The target was the myosin regulatory light chain cdc4, a small protein of the EF-hand family. Its binding site was a largely helical surface of aromatic and aliphatic side chains, bordered by loops and by charged residues, many of them glutamates.

Target sequence: MSHDAEAKEAFALFDKRGAGSIPASSLGDVLRALGQNPTQKHVTELAAQAGNKDIDYQTFVNILNRPGGYDPAGTEDEFIRGFAVFDKDGTGYIGQGELKYVLTSLGEKLSDDEVDELLSGVPVTSEGTINYVQFVRQILAQ

Starting design, an 89-residue minibinder: SLRILLNRVMLPVRELVSIFDGEELYEILKEAYEEIFGEKFDFKVGEPEYEEFAKLFRKYLDYLIQNGITDIEEVKEAAKKVAEEDKNQ

Predicted complex (target, then binder):
Amino acid sequence: MSHDAEAKEAFALFDKRGAGSIPASSLGDVLRALGQNPTQKHVTELAAQAGNKDIDYQTFVNILNRPGGYDPAGTEDEFIRGFAVFDKDGTGYIGQGELKYVLTSLGEKLSDDEVDELLSGVPVTSEGTINYVQFVRQILAQ
Amino acid sequence: SLRILLNRVMLPVRELVSIFDGEELYEILKEAYEEIFGEKFDFKVGEPEYEEFAKLFRKYLDYLIQNGITDIEEVKEAAKKVAEEDKNQ
Repeated sequence: MSHDAEAKEAFALFDKRGAGSIPASSLGDVLRALGQNPTQKHVTELAAQAGNKDIDYQTFVNILNRPGGYDPAGTEDEFIRGFAVFDKDGTGYIGQGELKYVLTSLGEKLSDDEVDELLSGVPVTSEGTINYVQFVRQILAQ
Repeated sequence: SLRILLNRVMLPVRELVSIFDGEELYEILKEAYEEIFGEKFDFKVGEPEYEEFAKLFRKYLDYLIQNGITDIEEVKEAAKKVAEEDKNQ
């Protein structure tokens, strides 16, 4: 499938009324469906540059093809700092249920199969906790 | 790859903590909670009341992320809104 065909297909999934446009609130989801990883702050900025209104296909394509749109995913330190929010006491550990909540509820919602893939082979202590620094390092070593 | 998958999940959280310290967000919610409930929060890790507050804190983070909130005044208003909604449940 060509890049143009993929972009049109993704855009159409979010154009629920068939109006030829998508809500500005959907911009981040469409970009991420096409393999980009903008922060929500950057998505908000892109939407503002487009006028904070419904985004037509041409405008969306211009945003999709912006310089740096496909830059690589984050660093180890960035991931560790993210998990540290849930580690109030600075122990280096997070409950298995809490990690699963983060993986399924906060950012993009992963399927159960995707969650299982991320957690595959991750050591769980007898208290049911996970060393999230080690978790991040194991994922990034692959 | 698993790195990309992890990034998709963690991206909004990473963005939020690039702007605010997790302890700062915790204290903002705690202050709003005390204002809304009229009582000082002094429960410790392991107590049922602390565990309920921890659940509220996760709801607060989710609210900030889902709404793209990065302005300090909006962060404080969100804390009041989330605490008020919790009280009404």

All structures and binding effects described here were predicted, and none came from measurement. In the starting model, the binder's first helix lay along the site, setting Leu2, Leu5, Leu6, Val9 and Met10 against nonpolar target residues that included Phe79, Phe83, Leu110, Leu118 and Ile139. Its third helix covered target Val85, Phe86 and Tyr101, and its second helix reached target Lys88. Each round tested one mutation on the running best, initially the starting design.

In round 1, the sequence containing Leu5→Phe was predicted to bind the target more loosely. Leu5, in the first helix, had rested against target Leu110, Glu114 and Leu118. The variant could not be placed on the target with confidence, so a poor fit of the larger ring was only a possible explanation.

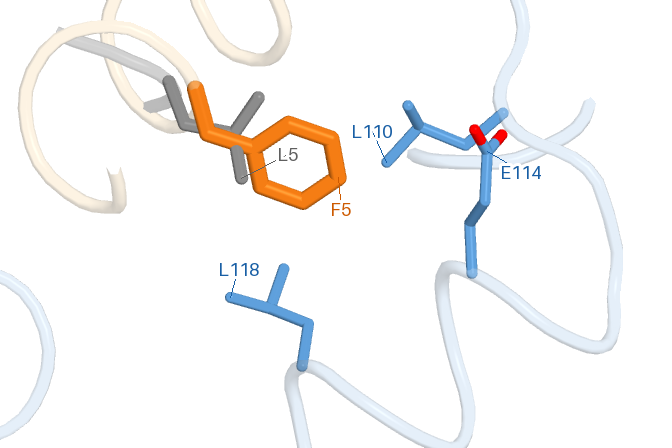
Leu5→Phe, with the old side chain in gray, the new one in orange, and target Leu110, Glu114 and Leu118 in blue. Dashes in these pictures mark polar contacts in a single prediction; a bond that most other predictions lack is treated as absent in the text.

In round 2, the computed affinity of the Leu6→Met variant came out behind that of the running best. Leu6 had sat against target Phe79, Phe83 and Ile139. Methionine is also nonpolar but more flexible, which may have been a cost, although no reliable pose was available to examine.

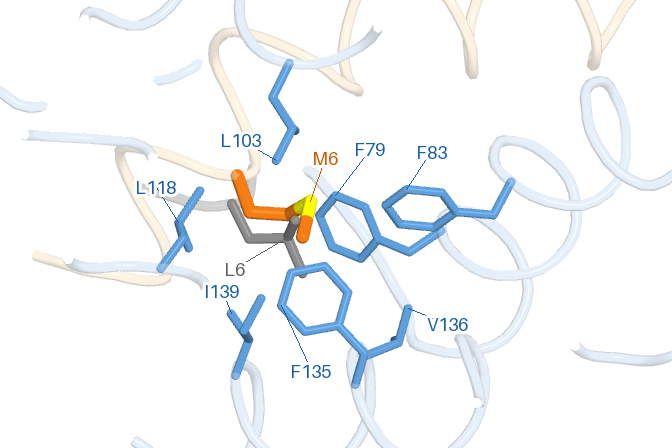
Leu6→Met among target residues including Phe79, Phe83 and Ile139.

With Tyr26→Asp in place in round 3, the binder was predicted to underperform the running best. Tyr26, in the second helix, had lain against target Lys88. Aspartate could in principle pair with a lysine, but it lacks a ring to cover the lysine's aliphatic stem. The variant's placement was too uncertain to show whether that mattered.

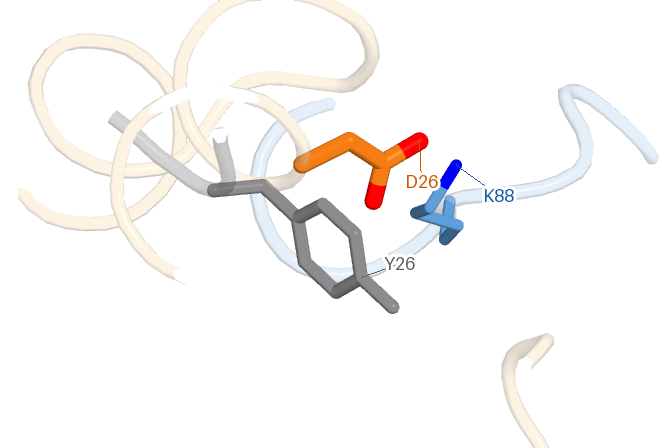
Tyr26→Asp beside target Lys88, with the variant laid onto the earlier design's pose.

The sequence containing Leu6→Asn, in round 4, bound more loosely in the prediction. No dependable model of the complex emerged. A polar amide would probably find few hydrogen-bond partners among target Phe79, Phe83 and Ile139, which had surrounded the leucine.

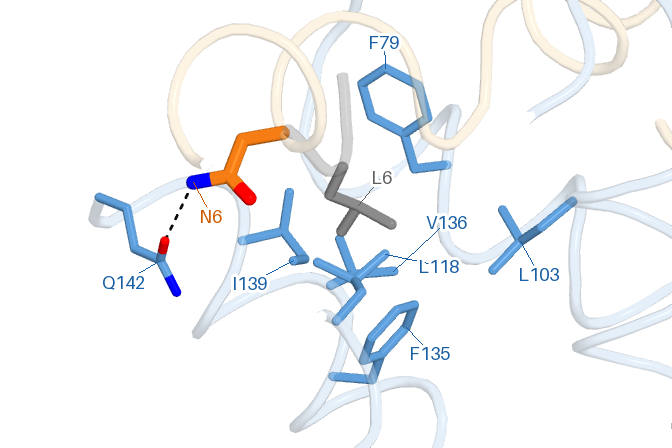
Leu6→Asn among target residues including Phe79, Phe135 and Ile139.

In round 5, the predicted affinity of the Leu5→Tyr variant fell behind that of the running best. As with phenylalanine, its binding mode remained unresolved. The two results suggested that the space beside target Leu110, Glu114 and Leu118 did not suit an aromatic ring.

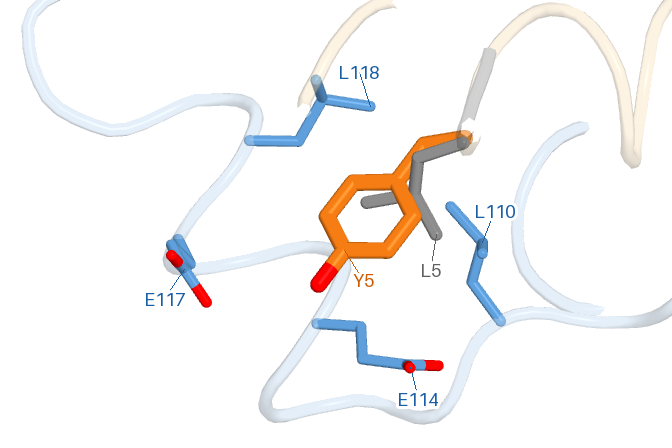
Leu5→Tyr with target Leu110, Glu114, Glu117 and Leu118.

With Leu5→Asn in round 6, the binder was expected to bind less well than the running best. Its pose was again uncertain. A short polar side chain would presumably give up the hydrophobic contact that leucine had made with target Leu110 and Leu118, so excess bulk was unlikely to be the only liability here.

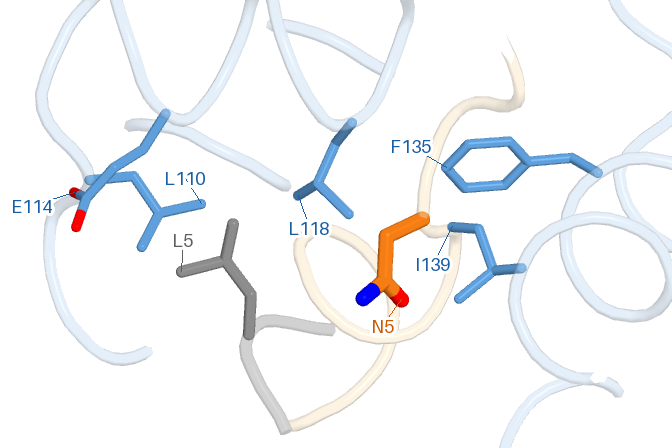
Leu5→Asn, overlaid on the earlier design's pose, near target Leu110, Glu114 and Leu118.

In round 7, the sequence containing Leu11→Asn was predicted to bind about as tightly as before. Leu11, in the first helix, had touched Thr39 in a target loop, whereas the asparagine hydrogen-bonded to the backbone of target Pro38. One peripheral interaction seemed to substitute for another, and the starting design remained the running best.

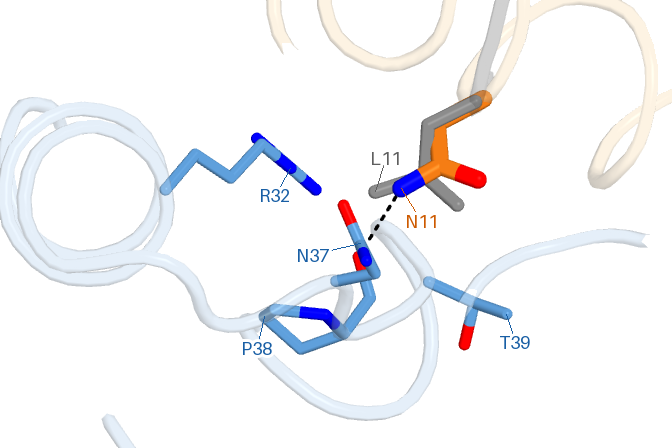
Leu11→Asn with target Arg32, Asn37, Pro38 and Thr39.

In round 8, the computed affinity of the Arg58→Val variant came out far ahead of the running best. Arg58, in the third helix, had contacted target Phe86 and Tyr101 and formed a salt bridge with Glu98. Valine gave up the salt bridge, kept both aromatic neighbors and added target Leu106. Among other shifts, binder Lys55 reached target Tyr101 and binder Val9 reached Leu106, while binder Leu61 left target Val85. A compact nonpolar group apparently suited this hydrophobic patch better than a long charged one. The mutation was carried forward.

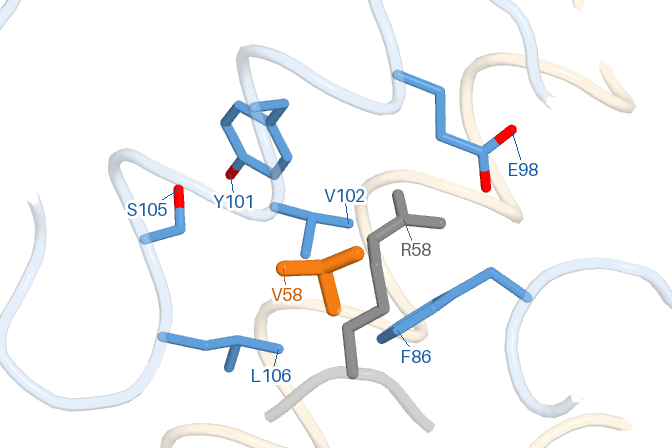
Arg58→Val among target residues including Phe86, Glu98, Tyr101 and Leu106.

With Val58→Lys in round 9, the binder was predicted to underperform the new running best by a wide margin. Lysine restored the salt bridge to target Glu98 and still touched Tyr101, but lost Phe86 and Leu106. Binder Lys55 also lost its contact with target Tyr101. This supported the inference that covering the nonpolar patch was worth more than pairing charges, and Val58 stayed.

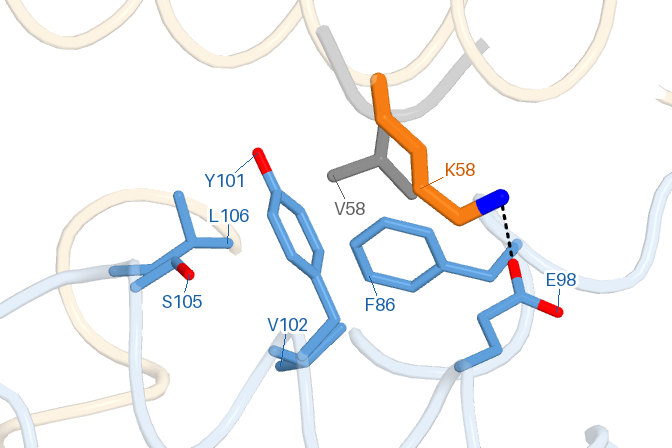
Val58→Lys among target residues including Phe86, Glu98, Tyr101 and Leu106.

The sequence containing Val13→His, in round 10, was computed to bind more loosely. Val13, in the first helix, had nestled against target Leu106, which the histidine only grazed, and binder Val9 lost contact with target Val102. The larger, more polar ring may have disturbed the seating of the helix.

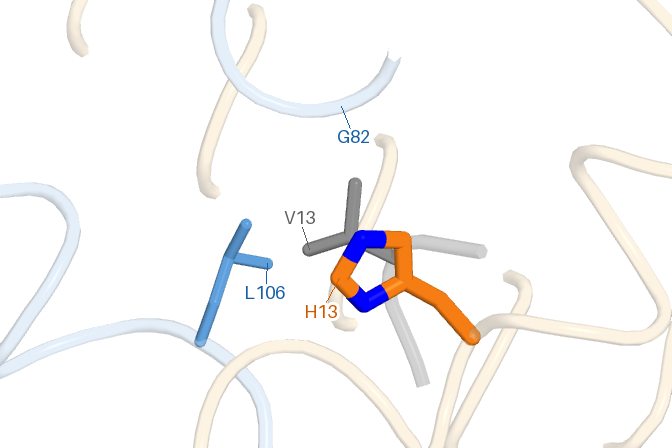
Val13→His with target Gly82 and Leu106.

In round 11, the predicted affinity of the Arg14→Lys variant came out roughly even with the running best. Arg14, in the first helix, had lain against target Glu78, and lysine kept that contact while forming a salt bridge. Either positive side chain seemed adequate beside the glutamate, and arginine was retained.

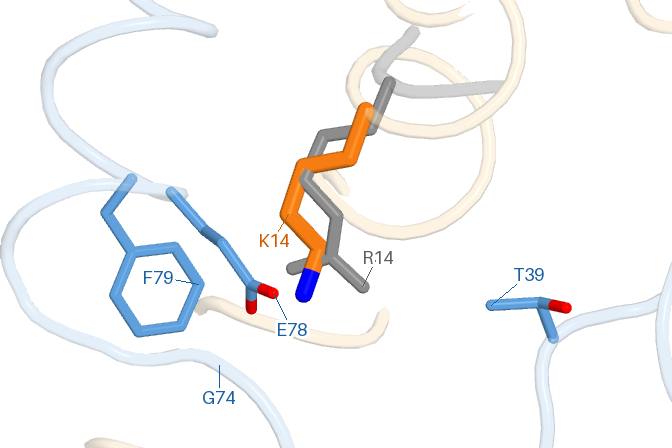
Arg14→Lys with target Thr39, Gly74, Glu78 and Phe79.

With Leu6→Met in round 12, now alongside Val58, the binder was predicted to fall short of the running best. Leucine had contacted target Phe79, Phe83 and Leu118 in this background. Methionine kept the two rings and exchanged Leu118 for Phe135 and Ile139, while binder Leu2 lost target Ile139. The contacts alone did not explain the decline, though ordering a flexible chain may have contributed.

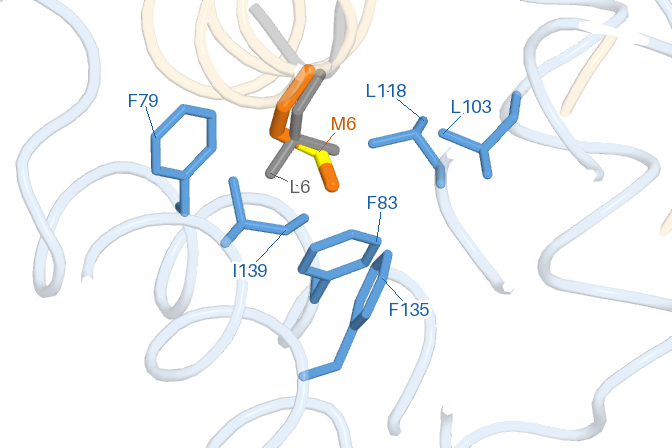
Leu6→Met among target residues including Phe79, Phe83, Leu118, Phe135 and Ile139.

In round 13, the sequence containing Arg8→His was predicted to bind far more loosely. Arg8, in the first helix, had formed salt bridges with target Glu108 and Glu114, leaned on Leu110 and shared a backbone hydrogen bond with Glu108. Histidine touched and hydrogen-bonded to Glu108 alone. Being shorter and mostly uncharged, it probably could not tie the two acidic residues together.

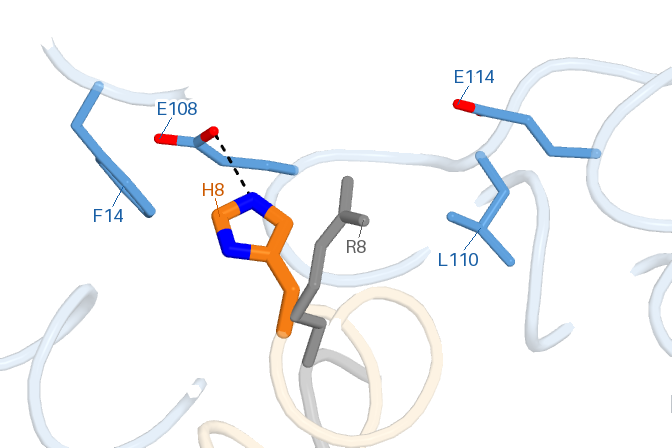
Arg8→His with target Phe14, Glu108, Leu110 and Glu114.

In round 14, the modelled affinity of the Leu5→Ile variant came out far behind the running best. Leucine had met target Leu110 and Glu114, whereas isoleucine met Leu110 and Leu118. Binder Leu2 and Val9 also lost contact with target Gln142 and Val102, respectively. Branching next to the backbone is less favorable in a helix and may have altered the fit, but these modest contact changes did not account for so large a loss.

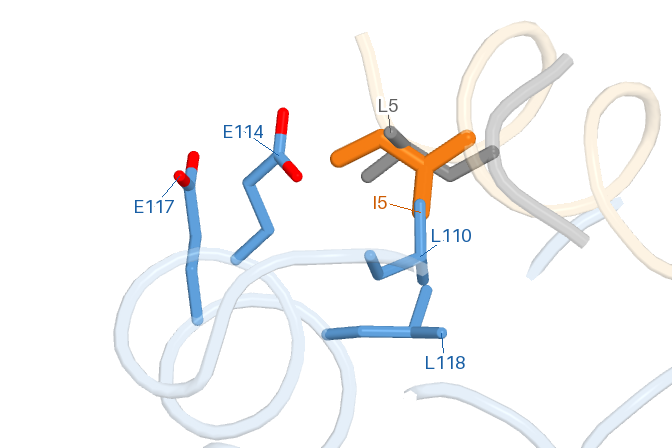
Leu5→Ile with target Leu110, Glu114, Glu117 and Leu118.

With Leu2→His in round 15, the binder was predicted to roughly match the running best. Leu2, at the start of the first helix, had touched target Glu117, Leu118, Ile139 and Gln142. Histidine stayed against the first three and hydrogen-bonded to Glu117 and Gln142. This partly polar edge seemed to accept either chemistry, and leucine was kept.

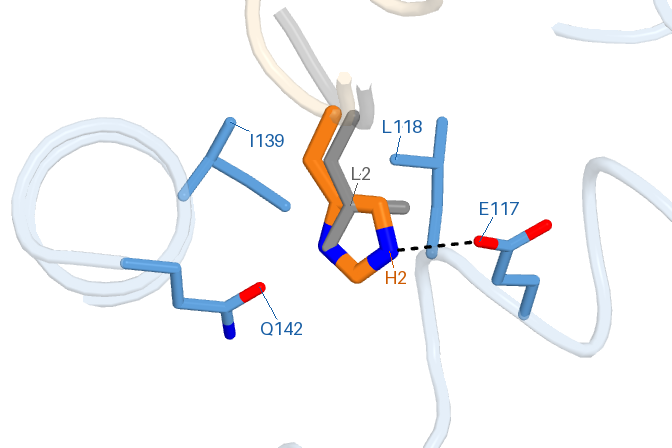
Leu2→His with target Glu117, Leu118, Ile139 and Gln142.

The sequence containing Leu5→Arg, in round 16, was expected to bind more loosely. Arginine made only glancing contact with target Leu110 and Glu114, against which leucine had been seated. The nearby glutamates apparently did not compensate for the lost packing.

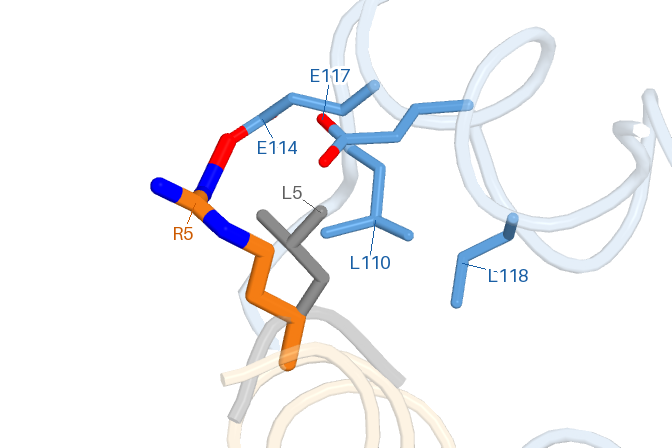
Leu5→Arg with target Leu110, Glu114, Glu117 and Leu118.

In round 17, the computed affinity of the Leu6→Phe variant came out ahead of the running best. Phenylalanine retained target Phe79 and Phe83 and exchanged Leu118 for Phe135 and Ile139. Elsewhere, binder Arg3 reached target Ile139, and binder Arg8 gained hydrogen bonds to the backbone of target Glu108 and Lys109. Methionine at position 6 had reached the same residues as phenylalanine and fared worse, so the advantage plausibly lay in the fit of a rigid ring among the target's aromatic side chains. The mutation was carried forward.

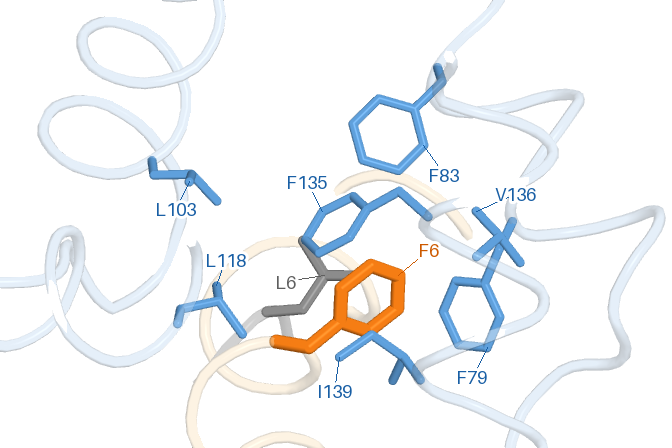
Leu6→Phe among target residues including Phe79, Phe83, Phe135 and Ile139.

With Ala54→Phe in round 18, the binder was predicted to outbind the running best. Ala54, one turn from Val58 in the third helix, had made no consistent contact with the target. Phenylalanine extended to target Phe86, Glu98 and Val102, and binder Phe57 also came against Phe86. The added nonpolar coverage seemed to outweigh any repulsion from binder Glu51, which now lay close to target Glu98. The mutation was kept.

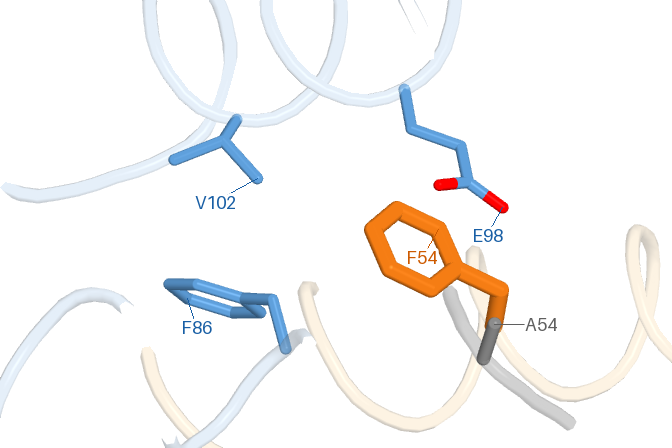
Ala54→Phe with target Phe86, Glu98 and Val102.

The best design overall combined Leu6→Phe, Ala54→Phe and Arg58→Val. It was predicted to bind far more tightly than the starting design, and its interface was modelled with confidence.

Final sequence: SLRILFNRVMLPVRELVSIFDGEELYEILKEAYEEIFGEKFDFKVGEPEYEEFFKLFVKYLDYLIQNGITDIEEVKEAAKKVAEEDKNQ

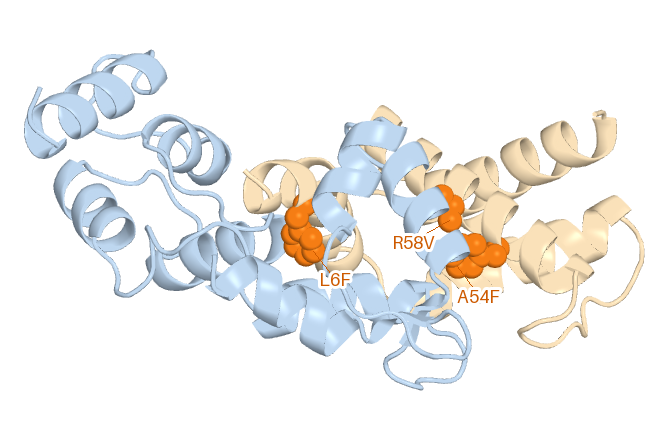
The final complex, with the target in pale blue, the binder in pale orange and the side chains that differ from the start as orange spheres.

Taken together, the predictions favored a binder that covered two nonpolar regions of the target with closely fitting side chains. On the first helix, position 6 did best with an aromatic ring against target Phe79, Phe83, Phe135 and Ile139. Position 5 preferred leucine, beside target Leu110, to every alternative tried, and position 8 favored arginine, long and charged enough to reach target Glu108 and Glu114. Binder Val9 and Met10 added hydrophobic contacts but were not varied. On the third helix, the predictions favored a compact nonpolar residue at position 58 and a phenylalanine at position 54, together covering target Phe86, Tyr101, Val102 and Leu106.

Binder positions 2, 11 and 14 each tolerated the one polar or charged substitution tested, without predicted gain. The predictions disfavored methionine or asparagine at position 6, histidine at position 8 or 13, and aspartate in place of Tyr26. They weighed heavily against a long positive side chain at position 58, even though it formed a salt bridge with the target.